Mutating a helical minibinder against a plasmid stabilization protein

Our starting design was a minibinder of 64 residues, and its target was a plasmid stabilization protein from Verrucomicrobiota. The binder's first helix lay across a strand and the helices of the target, while its second helix added support alongside.

The target sequence: MTGSRVIISDEAFADLQLQSLWYAEIAGSDIAERYLKSFDETLAAVSKQPDLGKPRHFEHAQLFGLRSFCMVGAFHTHLVFYHCENDLIRIFRVLQGMRDLPRRLLEPPGSE

The starting binder: SEEKKDKIFALKIELQSEILSLLKETMRKKRKGEISKEEEKENAKRVMELMKEAQAVFEALMAA

Predicted complex (target, then binder):
């Protein structure tokens, strides 16, 4: 393995589950499946070059050092938020859009 | 030890892969009309159980 190790948080998995169910209901299960495959591809990209994610400067201890990366392909309005420490990447959340990020990053999945 | 950390990390990765696979398989089956409501509920429950296991493994990894 030439890339960084990647750990996905409970909250990020919940984000993925809720978003994929929403896509399945609103746009079709083929779109939901593609969303999840895009997430896989995004993790591969982040693993290879974790420094390419945009540094985020939010004033909460849990968000210190946070980076964001747009999901690949058609899902680029979705952001993968992660921390990187040496060889370990920890996926914190997966959120759509730029609105009210500090609050949304800290609230439980499904709060909207 | 490094060997213990590697084993714990491998387990975490395996659990993550299983969660992602189950999410994708559920959507594939829904697309094809090949999943019952009962199976969908069972898959959702299994995802929740795996997430709890993965969190416990992550906590062990950070403690090691």
């Amino acid at each position: 393995m030439t890339g960084s190790r990647v750990i996905i948080s409970d909250e990020a998995f919940a984000d993925l589950q809720l978003q994929s169910l929403w896509y399945a209901e609103i746009a079709g299960s083929d779109i939901a499946e593609r969303y999840l495959k895009s997430f896989d591809e995004t993790l591969a990209a982040v693993s290879k070059q974790p420094d390419l994610g945009k540094p985020r400067h939010f004033e909460h201890a849990q968000l210190f050092g946070l980076r964001s990366f747009c999901m690949v392909g058609a899902f680029h309005t979705h952001l993968v938020f992660y921390h990187c420490e040496n060889d370990l990447i920890r996926i914190f959340r997966v959120l759509q859009g730029m609105r009210d990020l500090p609050r949304r990053l800290l609230e439980p999945p499904g709060s909207e | 030890s490094e060997e213990k950390k590697d084993k714990i990390f491998a387990l975490k990765i395996e659990l993550q892969s299983e969660i992602l696979s189950l999410l994708k398989e559920t959507m594939r089956k829904k697309r094809k009309g090949e999943i019952s409501k009962e199976e969908e509920k069972e898959n959702a429950k299994r995802v929740m159980e795996l997430m709890k296991e993965a969190q416990a493994v992550f906590e062990a990894l950070m403690a090691a």

All the structures and changes in binding here were computed, and none was measured in the lab.

Let's walk along that first helix. At one end, binder F9 rested on target R5, I7 and L88, and binder Q16 hydrogen-bonded to the strand's backbone. In the middle, binder I19 and L20 met target F13. Farther along, binder M27 nestled against the target's helices, and binder K24, R28 and R31 formed salt bridges with an acidic patch. Each mutant was made from the best design so far and compared with it.

We begin on the second helix with M51H, whose predicted binding outlook was negative. The methionine had lain against target F13 and A14, and with histidine the binder could not be placed reliably. A more polar, less flexible side chain probably suited that nonpolar surface less well.

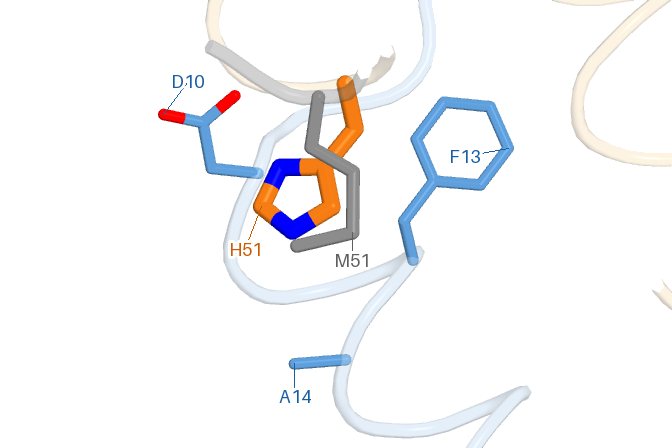
Binder mutation M51H is shown near target D10, F13 and A14, with the old side chain gray, the new one orange and target residues blue. Only one of the repeated predictions is pictured each time, with dashes for its possible hydrogen bonds; a bond that most other predictions lack is treated as absent in the text.

The M27L mutant was expected to bind less avidly than the starting design. Methionine had touched target S20, L21, A24, A32 and E33, while leucine gave no dependable binding arrangement. Both are hydrophobic, so the shorter reach and branched shape of leucine may have been the difficulty.

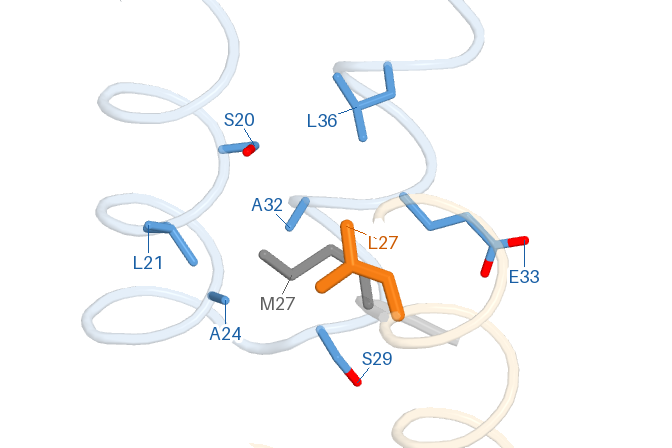
Binder M27L is shown with target S20, L21, A24, S29, A32, E33 and L36.

For M62R, near the end of the second helix, the computed effect was a reduction in binding. The methionine had no lasting contact with the target, and the mutant's placement was uncertain, so the contacts offered no explanation.

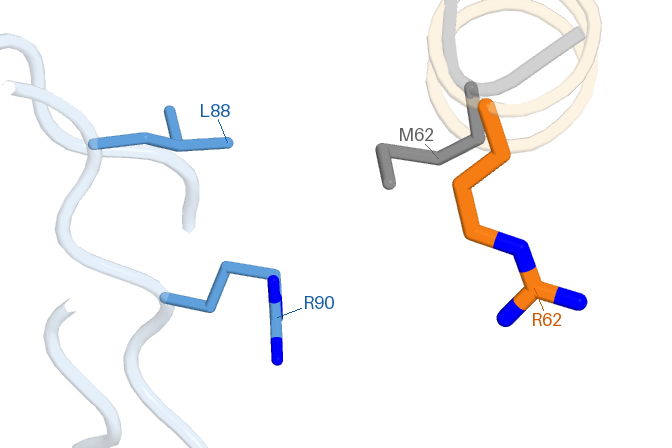
Binder M62R is laid onto the earlier design's pose beside target L88 and R90.

L20M was predicted to lower affinity. The leucine had sat against target F13 and F39 in the middle of the interface, and no convincing complex emerged with methionine. Perhaps the compact leucine fitted those aromatic rings better than a flexible chain could.

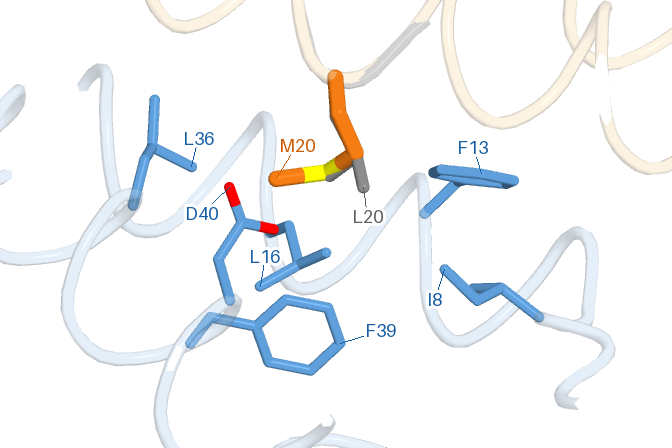
Binder L20M is shown with target I8, F13, L16, L36, F39 and D40.

With K12I, the modelled hold on the target was firmer, and this became the best design so far. Lysine had touched target I7 and hydrogen-bonded to the backbone of target I8. Isoleucine kept only the I7 contact. A nonpolar neighbor for that strand residue may have been worth more than the hydrogen bond.

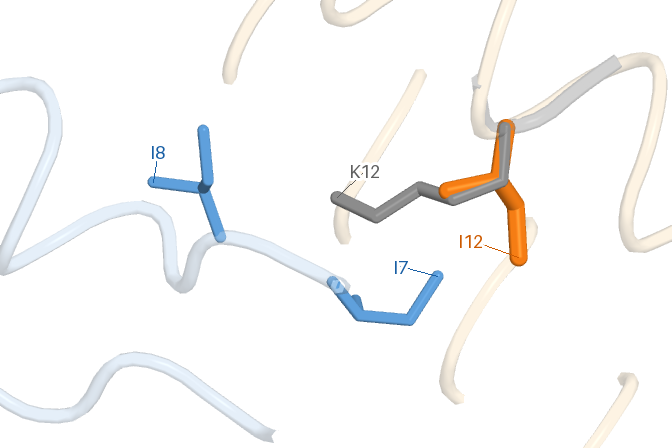
Binder K12I is shown beside target I7 and I8.

One position along came I13N, whose predicted outlook was positive, so it too was carried forward. Isoleucine had only grazed target V6, whereas asparagine hydrogen-bonded to the backbone of target S4. Elsewhere, binder E2 and R31 gained salt bridges to target R5 and D30, respectively, and binder F58 reached target L88. Meanwhile binder F9 and I12 eased off target I7, and binder M27 left target A24. An amide plausibly suited the exposed backbone, though the wider rearrangement could also have contributed.

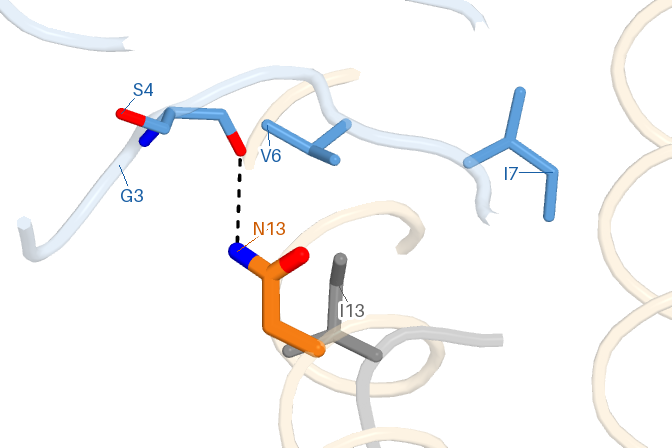
Binder I13N is shown with target G3, S4, V6 and I7.

The Q16N mutant was expected to bind far less avidly than the best design so far. Glutamine had hydrogen-bonded to the backbone of target V6 and I8. Asparagine still touched target I8 and F13, but lost those bonds and the contact with target I7. The links from binder R31 to target D30 and from binder F58 to target R90 also went. Asparagine offers the same amide on a chain one carbon shorter, which suggests that reach mattered.

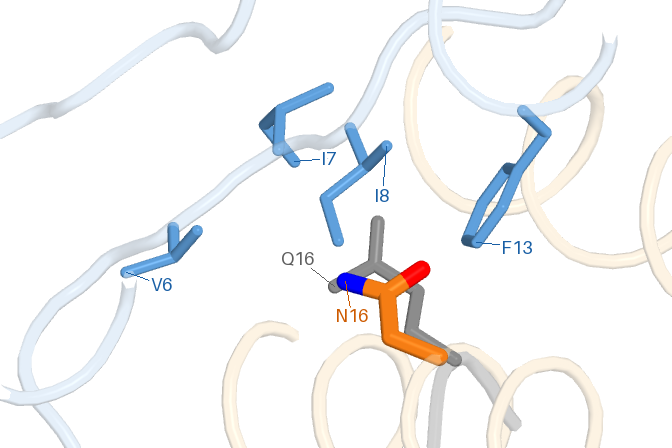
Binder Q16N is shown with target V6, I7, I8 and F13.

Next, E2R, I12Y and L20F came together on the first helix, and their computed effect was a large reduction in binding. Binder E2 had paired with target R5, binder I12 had brushed target V6 and I7, and binder L20 had met target F13 and F39. The mutant had no trustworthy placement. Charge repulsion and crowding by the new rings were both possible, but we cannot single out one mutation.

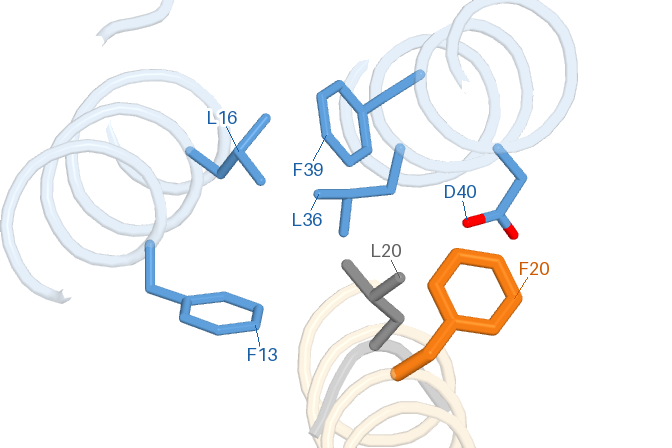
Binder L20F is laid onto the earlier design's pose among target F13, L16, L36, F39 and D40.

M27F was predicted to enhance affinity, and it joined the best design so far. Phenylalanine kept the methionine's contacts with target S20, L21, A32 and E33, and added target A24, S29 and L36. Recall how leucine fared here. The comparison suggests that this site rewarded a broad side chain able to span the target's helices, and that hydrophobicity alone was not enough.

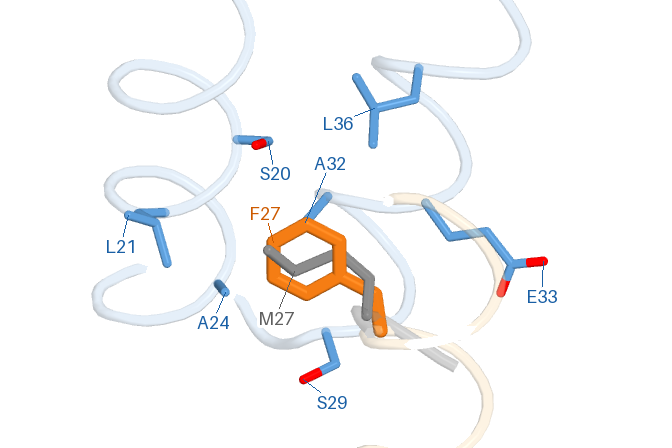
Binder M27F is shown with target S20, L21, A24, S29, A32, E33 and L36.

With S17P, the modelled hold was much looser. Serine had scarcely met target M1, so there was little direct contact to lose, yet the mutant found no reliable seat. Proline lacks the backbone hydrogen that a helix uses for bonding, and it probably distorted the first helix right beside binder Q16.

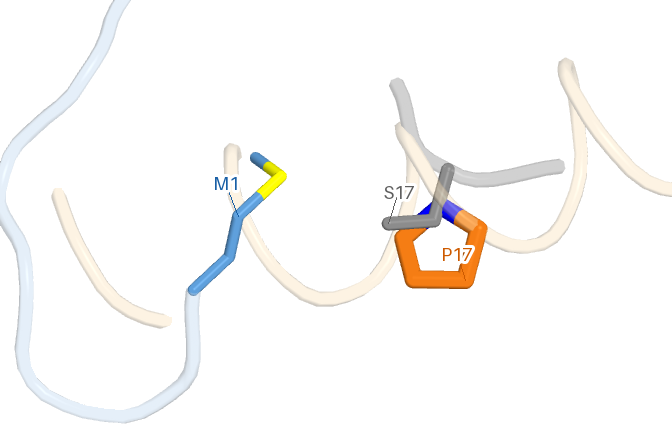
Binder S17P is laid onto the earlier design's pose near target M1.

For A10D, R31A and F58R together, the predicted outlook was positive, and all three were kept. Binder position 10 had no persistent target contact before or after. At binder position 31, arginine's salt bridges to target D30 and E33 gave way to alanine resting on target S29 and D30. On the second helix, F58 had touched target I7, L88 and R90. The new arginine kept I7, hydrogen-bonded to the backbone of target I8 and formed a salt bridge with target D10.

Elsewhere, binder F9 regained target I7 and binder K30 met target S29, while binder E2 and N13 lost their bonds to target R5 and S4. It is tempting to credit the new arginine, which matched both a backbone and an acid, but none of these mutations was tried alone.

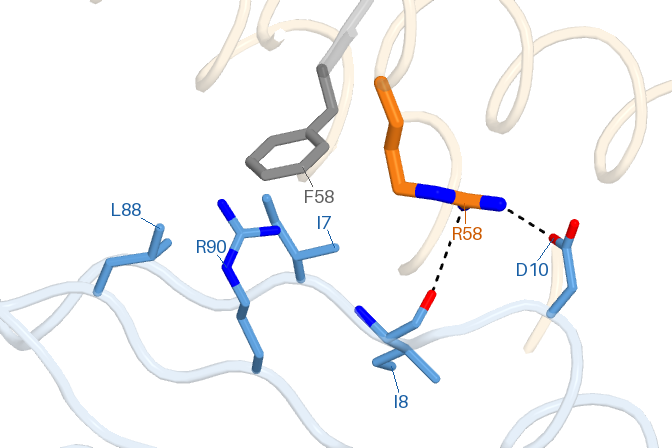
Binder F58R is shown with target I7, I8, D10, L88 and R90.

The K45A mutant was expected to bind about as well as the best design so far, and it was not adopted. Neither side chain at this second-helix position steadily engaged the target, which fits the neutral result.

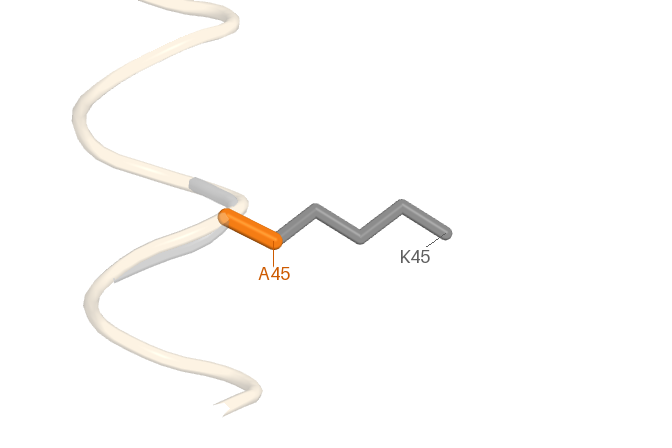
Binder K45A is shown with no target residue close enough to draw.

The computed effect of F9E was a reduction in binding. Phenylalanine had covered target R5, I7 and L88, and glutamate retained only I7. Binder D6 and D10 picked up polar contacts with target R5, and binder N13 bonded to the backbone of target V6. However, binder Q16 lost its own bond to V6 and its packing against target I7 and I8. The ring may have both covered a nonpolar patch and kept the helix aligned with the strand.

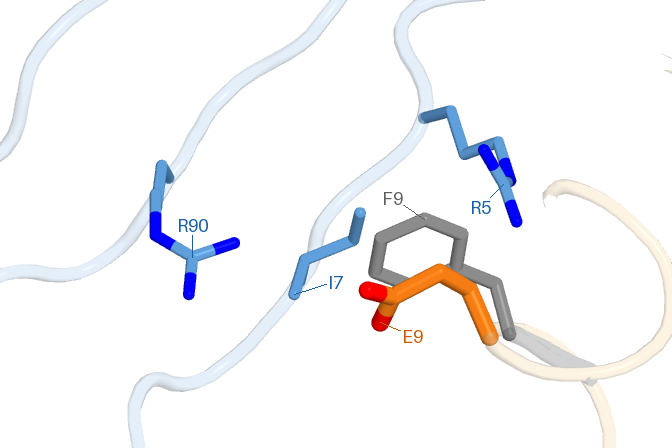
Binder F9E is shown with target R5, I7 and R90, with the old binder laid onto the new pose.

K41A, on the second helix, was predicted to preserve affinity, and the best design so far stayed as it was. Neither lysine nor alanine had a consistent partner on the target, so there was presumably little to gain or lose.

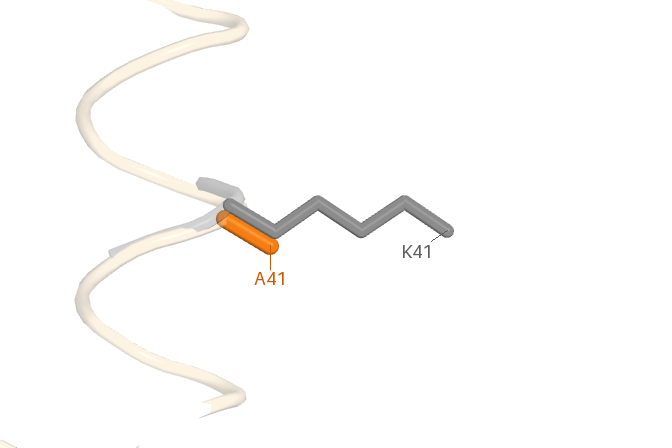
Binder K41A is shown with no target residue within drawing distance.

With A31K, the modelled hold was much looser. Alanine had sat against target S29 and D30, while lysine touched only D30 and formed no salt bridge. You might have expected a positive charge to help beside an acid. A small side chain may simply have fitted more closely, although earlier designs accommodated arginine here, and the modest contact change hardly explains so large a drop.

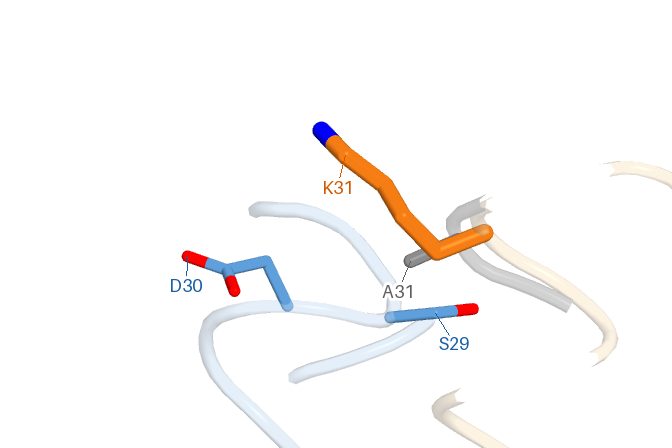
Binder A31K is shown beside target S29 and D30.

For Q16N, S17V and K24R together, the predicted outlook was negative. Asparagine again lost the bonds to the target's backbone and now touched only target I8. Binder position 17 had no stable contact either way. Arginine kept the lysine's salt bridge to target D40 and added one to target E33, while binder R28 lost its contact there. Binder E2 also regained target R5. Given its result alone, Q16N was the likeliest cause, and the added salt bridges apparently did not compensate.

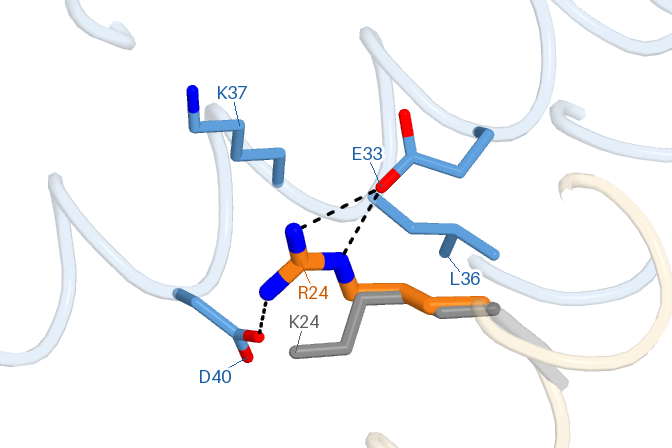
Binder K24R is shown with target E33, L36, K37 and D40.

The mutant combining F9E, L20F and K24R was expected to bind far less avidly than the best design so far. Glutamate kept target I7 but traded target R5 and L88 for a salt bridge to target R90. The new phenylalanine kept target F13 and exchanged target F39 for L16, and arginine again bridged target E33 and D40. Binder D10, N13 and M51 gained contacts with target R5, V6 and Q17, respectively. Yet binder Q16 lost the same strand contacts as with F9E alone. That disturbance probably contributed, though the roles of L20F and K24R were never isolated.

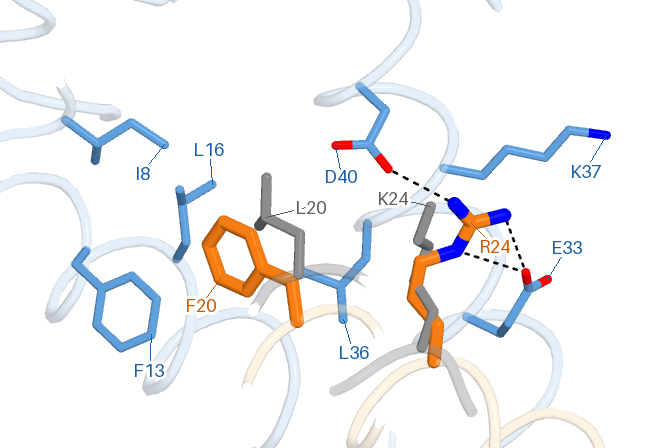
Binder K24R and L20F are shown with target I8, F13, L16, E33, L36, K37 and D40.

The best design overall therefore carried A10D, K12I, I13N, M27F, R31A and F58R. It was predicted to bind far better than the start, and its interface was modelled with confidence.

Its sequence: SEEKKDKIFDLINELQSEILSLLKETFRKKAKGEISKEEEKENAKRVMELMKEAQAVREALMAA

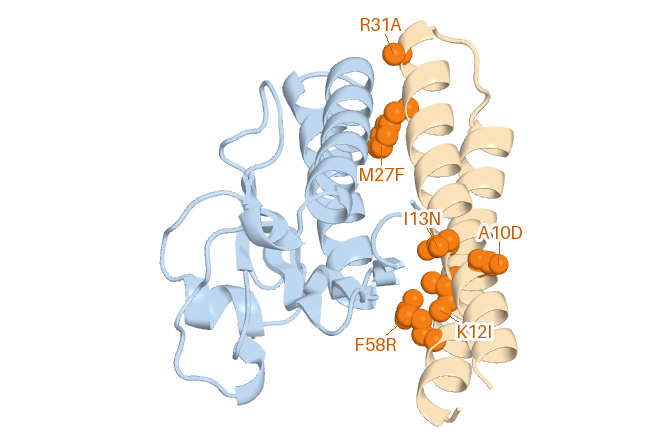
The whole final complex is shown with the target pale blue, the binder pale orange and side chains that differ from the start as orange spheres.

So what did this target want from a binder? Along the strand, the predictions favored an aromatic ring at binder position 9 and a glutamine at 16, long enough to reach the backbone of target V6 and I8. Isoleucine at binder position 12 and asparagine at 13 each helped when introduced, although neither held a steady contact in the final complex. Around target F13, the predictions favored keeping binder L20 and M51, alongside the untested I19. Against the target's helices, they favored a broad phenylalanine at binder position 27 and alanine over lysine at 31. Binder K24 and R58 supplied positive partners for target D40 and D10, though their separate worth remained unknown.

The predictions argued against shortening binder Q16, putting an acid at position 9 or histidine at 51, interchanging leucine and methionine at 20 or 27, and placing proline within the first helix. Extra salt bridges did not guarantee a gain. The favored design kept its hydrogen bonds to the target's strand and matched the nonpolar patches with side chains of suitable shape.